# Tuning a helical minibinder against RGA4

The target was the disease resistance protein RGA4 from Sesamum angustifolium, possibly a single domain of it.

Target sequence: MSIIIVSALVRTVFGTLSSAALREIGAIWGLQDDLESLESVFCTIQLVLQDAEIKQRKSLAIQNWLLKLKDVAYDAENVLDRIATFGLRRRADSERGVQHKLTSFLSGKNPLLFRLKMVHEVRKIKKKLGDIADERLKFHLGEVLWKIDLERHQRAERRVQ

Starting binder: PLTRAQRYLAFVERLMRNKTAYLAVSTDKSKKGRAMRKRLKRKLKELARFRKFFRAEVADEAD

All structures and changes in binding were computed, not measured.

## Both helices and the target surface around L88

Step 1 made L15R+F53K in the starting binder. L15 had only grazed target G15, T16 and S19, while F53 lay against target A92, E95 and R96. The pair ranked higher and became the current lead. In a shifted pose, R15 formed salt bridges with target E77 and D81, K53 kept only A92, and binder R7 paired with target E24. Better charge matching may explain the gain, though neither substitution was tested alone.

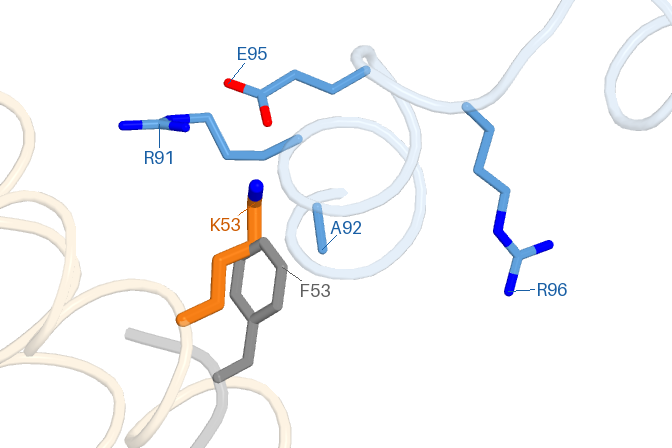
F53K beside target R91, A92, E95 and R96, with the old side chain gray, the new one orange and target residues blue. Throughout, dashed lines are the polar contacts of just the one model drawn; some don't hold up in repeat predictions, and the text doesn't count them.

Step 2 tried R14A+Y22W on that lead, where R14 rested on target G15 and Y22 brushed target Y74. The pair was predicted to be neutral and was not kept. A14 had no steady partner, whereas W22 spread over target L9, A73, Y74 and E77, so a loss and a gain may have cancelled.

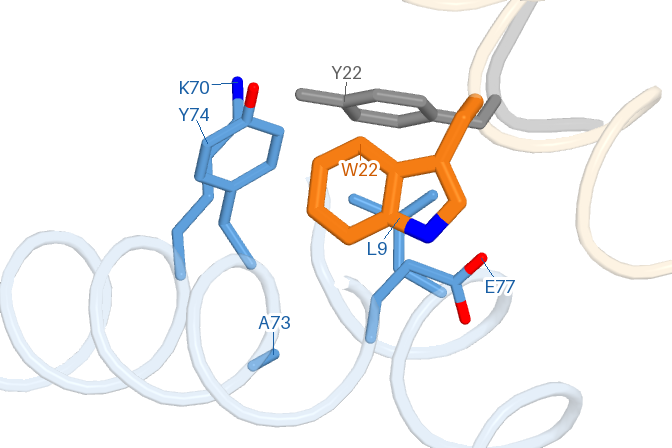
Y22W near target L9, A73, Y74 and E77, with the old binder laid onto the new pose.

In step 3, K53E reversed the charge of a side chain resting on target A92. It ranked far lower. E53 made salt bridges with target R89 and R96, but the binder moved and its R7 lost target A20 and E24. The new pairs probably came at the expense of the fit elsewhere.

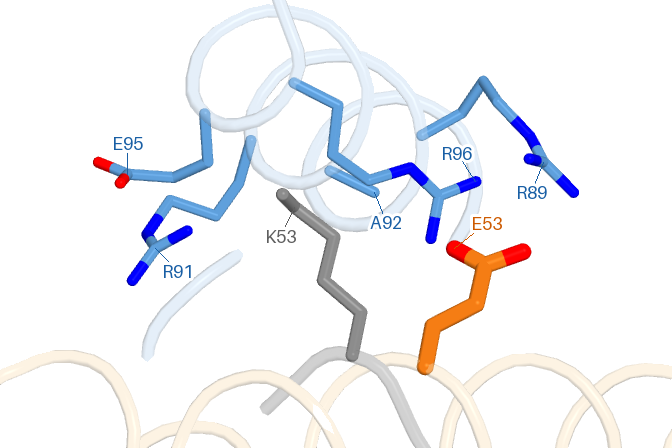
K53E among target R89, A92, E95 and R96.

Step 4 combined R4D+F11V. R4 had paired with target E24 while lying against the like-charged R91, and F11 covered target S19, A21, L22, A84 and L88. The variant underperformed in silico. D4 paired with R91 instead, and V11 reached only target S19 and A20. Valine seems too small to span both target helices, though the charge reversal may also have cost something.

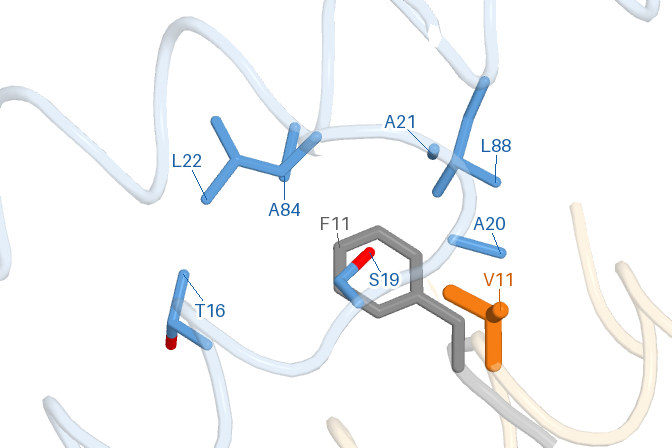
F11V with target S19, A20, A21, L22, A84 and L88.

Step 5, K19F+F54Q, replaced a lysine paired with target D81 and a ring lying on target L88 and R91. The modelled interface deteriorated sharply. F19 settled on target T12, and Q54 made no lasting contact. Giving up both a salt bridge and hydrophobic cover is the likely cause.

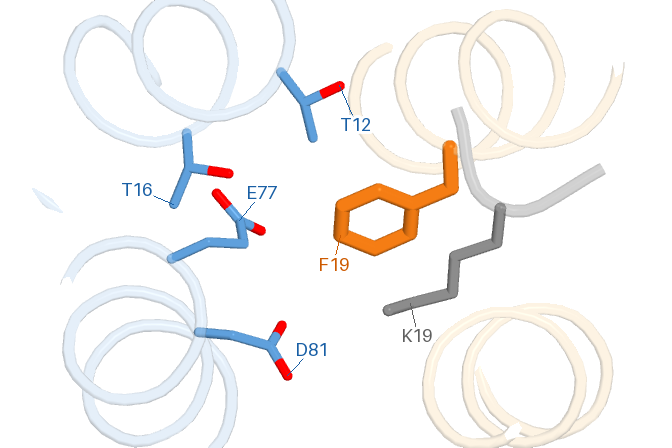
K19F near target T12, T16, E77 and D81.

Step 6 introduced A5G+L47M, at residues that scarcely reached target R91 and L88, respectively. The result was far inferior by the score. M47 did pack against L88, but the pose shifted and binder R4, R7 and Y8 lost some packing. Glycine may have loosened the first helix, or methionine may have nudged the binder aside.

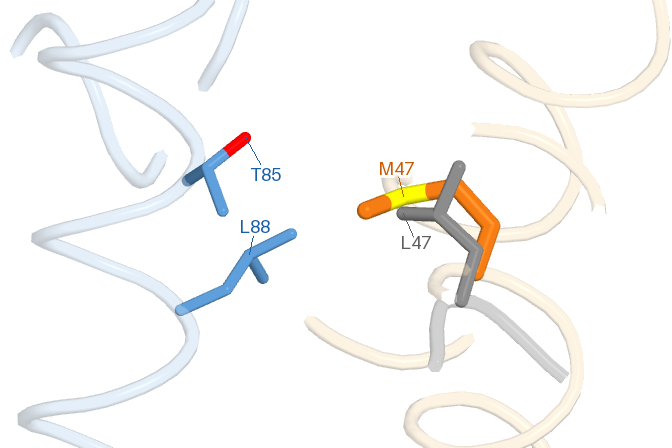
L47M beside target T85 and L88.

## Along the binder's first helix

Step 7, R4N+R7I, changed two arginines that paired with target E24; R4 also touched target R91, and R7 target A20. This was predicted to be deleterious. N4 hydrogen-bonded to R91, I7 hardly reached A20, and binder Y8 lost its packing on target E24 and I25. The acidic E24 appears to favor a positive partner.

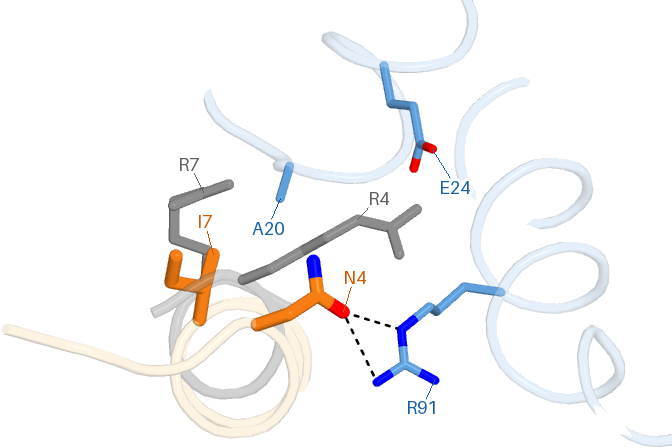
R4N+R7I with target A20, E24 and R91.

In step 8, Y22F removed the hydroxyl from a ring that only skimmed target Y74. It fell far below the current lead in the ranking. F22 packed against target A8 and L9, while binder R4 and R7 lost packing at the other end of the helix. The local contacts look favorable and do not explain so large a drop.

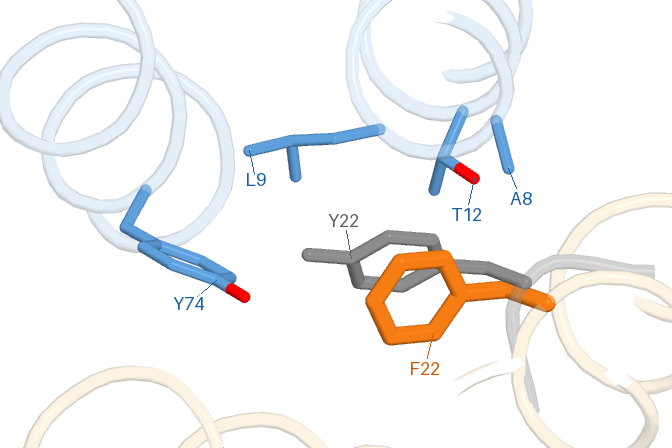
Y22F near target A8, L9, T12 and Y74, with the old binder superposed on the new pose.

Step 9 made R7E+V12P. R7 had engaged target A20 and E24, and V12 sat on target L88. The variant underperformed badly in silico. The binder took a different pose, with neither new residue in steady contact. Proline probably disrupted the helix, and glutamate would be expected to repel E24.

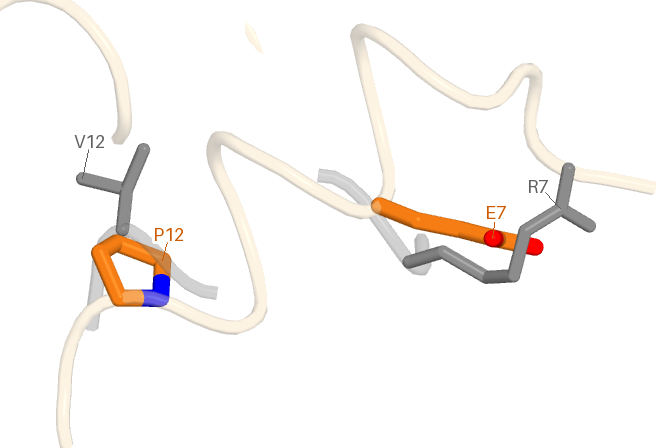
R7E+V12P with the old binder laid onto the new pose and no target residue close enough to draw.

Step 10 tried R15D+Y22F. R15 had bridged to target E77 and D81 and touched A84, while Y22 lay at the edge of target Y74. The pair outperformed the current lead in silico and replaced it. The pose shifted, F22 again met target A8 and L9, and binder D28 gained a salt bridge with target K70. D15 sat near the like-charged D81, hardly an obvious advantage. Yet only R15D separates this design from step 8, so it helped when F22 was present, perhaps by freeing the helix from a pose that suited that ring poorly.

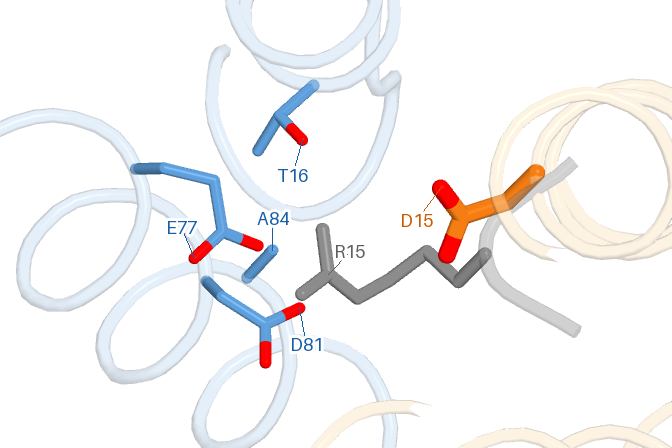
R15D among target T16, E77, D81 and A84.

## The binder's second helix

Step 11 put F50M into the new lead, where the ring lay across target L88, R89 and A92. It ranked lower. M50 touched the same residues, so contacts alone give no reason; a rigid, flat ring may simply fill the site better.

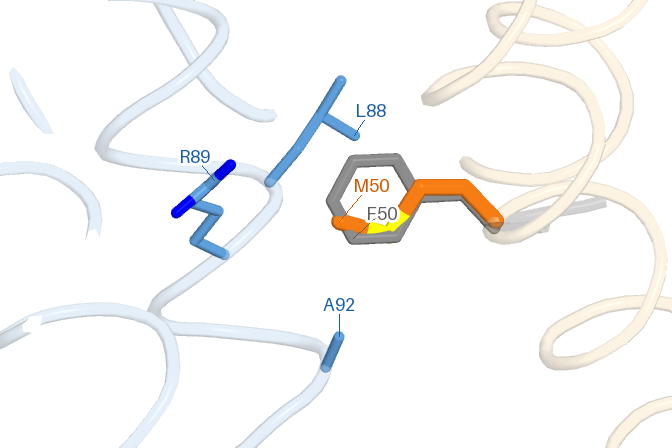
F50M against target L88, R89 and A92.

Step 12 was K32L+K53N. K32 had formed salt bridges with target D71 and D75 and leaned on Y74, and K53 touched target A92. The pair was predicted to be strongly deleterious. L32 preserved the packing without the salt bridges, and N53 left A92 for glancing contact with target R96 and K101. The acidic patch probably needs a positive charge, although either substitution could have contributed.

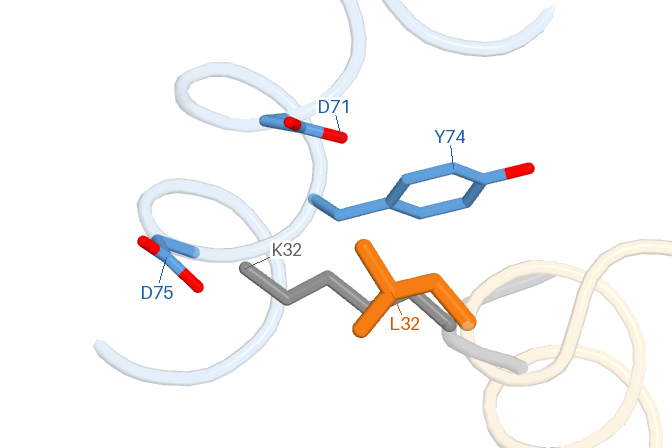
K32L beside target D71, Y74 and D75.

In step 13, K43R altered a lysine that paired with target D81 and hydrogen-bonded to target T85. The modelled interface improved, and this became the current lead. R43 retained both interactions and also packed against T85. The broader contact of arginine apparently outweighed its closeness to the positive target R89.

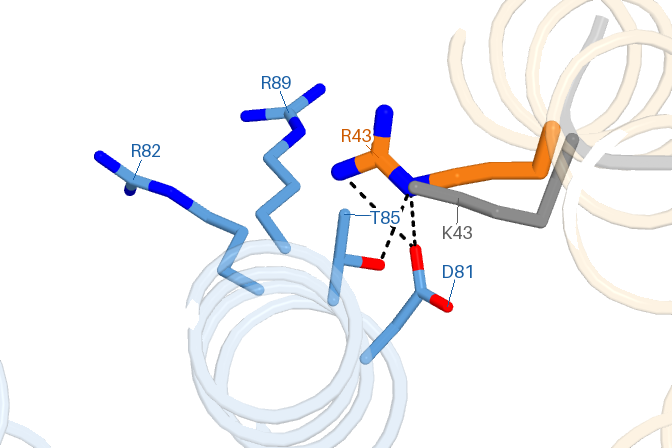
K43R with target D81, R82, T85 and R89.

## Around target R91 and the acidic patch at E77

Step 14 tested Y8I+F22L. Y8 had contacted target A20, A21, E24, L88 and R91, with a hydrogen bond to E24, and F22 lay on target A8 and L9. The variant ranked about level, leaving the lead unchanged. I8 kept only R91, while L22 held A8 and L9 and added target E77. New packing by binder R4, F11 and N18 may have offset the missing tyrosine.

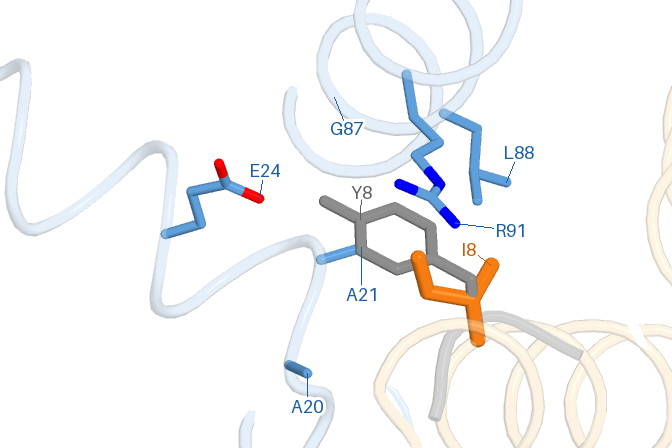
Y8I among target A20, A21, E24, L88 and R91.

Step 15 made R14Y+R39H. R14 had hydrogen-bonded to target S18, and R39 bridged target E77 and D81 while hydrogen-bonding to N78. By the score, this was far inferior. Y14 rested on target G15, and H39 managed only a hydrogen bond to D81. A shorter, mostly uncharged histidine likely suits this acidic patch poorly, though its effect was not isolated.

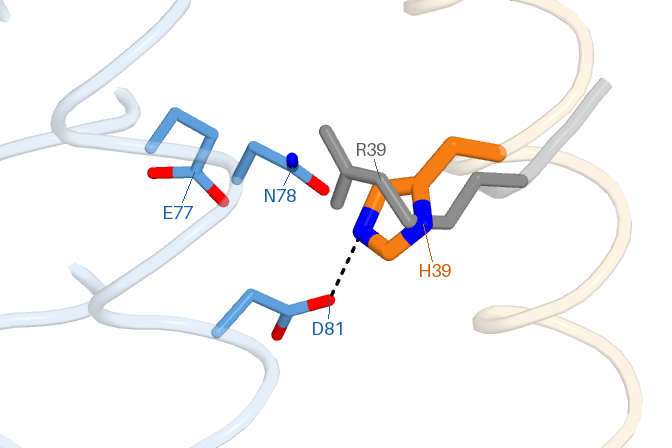
R39H facing target E77, N78 and D81.

Step 16, A5E, changed an alanine just within reach of target R91. It was predicted to be neutral and was not carried forward. E5 formed a salt bridge with R91, but such a pair may barely repay the cost of shedding water.

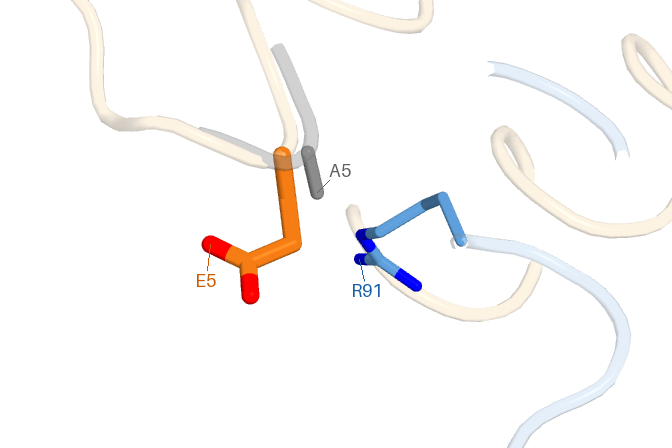
A5E next to target R91.

Step 17 combined R7Y+L40E. Both old residues made only marginal contact, R7 with target A20 and E24, and L40 with target E77. The modelled interface deteriorated. Y7 found no stable partner, E40 placed a negative charge beside E77, and binder R39 lost its salt bridge to that residue. Repulsion is a plausible cause, though R7Y may share the blame.

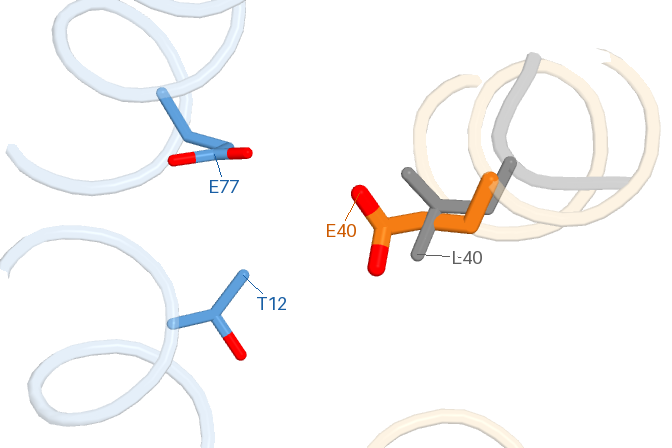
L40E near target T12 and E77.

## The whole interface

The best design came from step 13 and carried L15D+Y22F+K43R+F53K relative to the start. It ranked far above the starting binder, with a confidently predicted interface.

Final binder: PLTRAQRYLAFVERDMRNKTAFLAVSTDKSKKGRAMRKRLKRRLKELARFRKKFRAEVADEAD

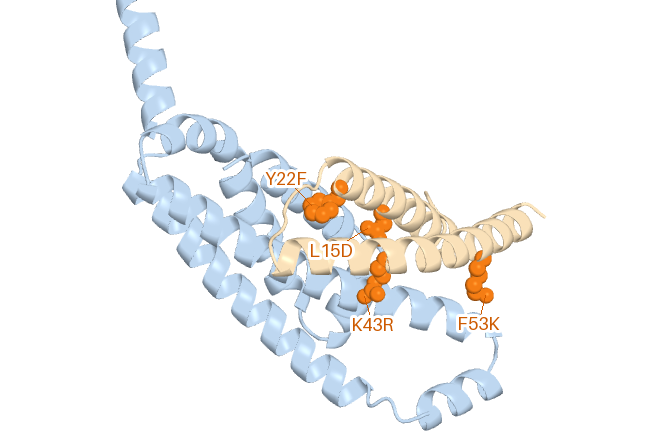
The final complex, with the target pale blue, the binder pale orange and side chains that differ from the start as orange spheres.

The predictions favor long, positive side chains along the target's acidic stripe: binder K32 against D71 and D75, R39 against E77 and D81, and K19 and R43 against D81. Arginine at 43 has the cleanest support, since it was tested alone. A positive residue near target E24, supplied by binder R4, also appears preferred.

Around target L88 they favor hydrophobic cover from binder F11, V12, F50 and F54, with phenylalanine ahead of methionine at 50. Binder F22 suited target A8 and L9 alongside D15 but ranked poorly with R15, so those positions are best chosen together.

The predictions argue against glutamate at binder position 53 and, from paired substitutions only, against an acid facing target E77 or glycine and proline within the first helix. An added salt bridge was no guarantee of a higher rank, so each new contact needs weighing against what the rest of the binder loses.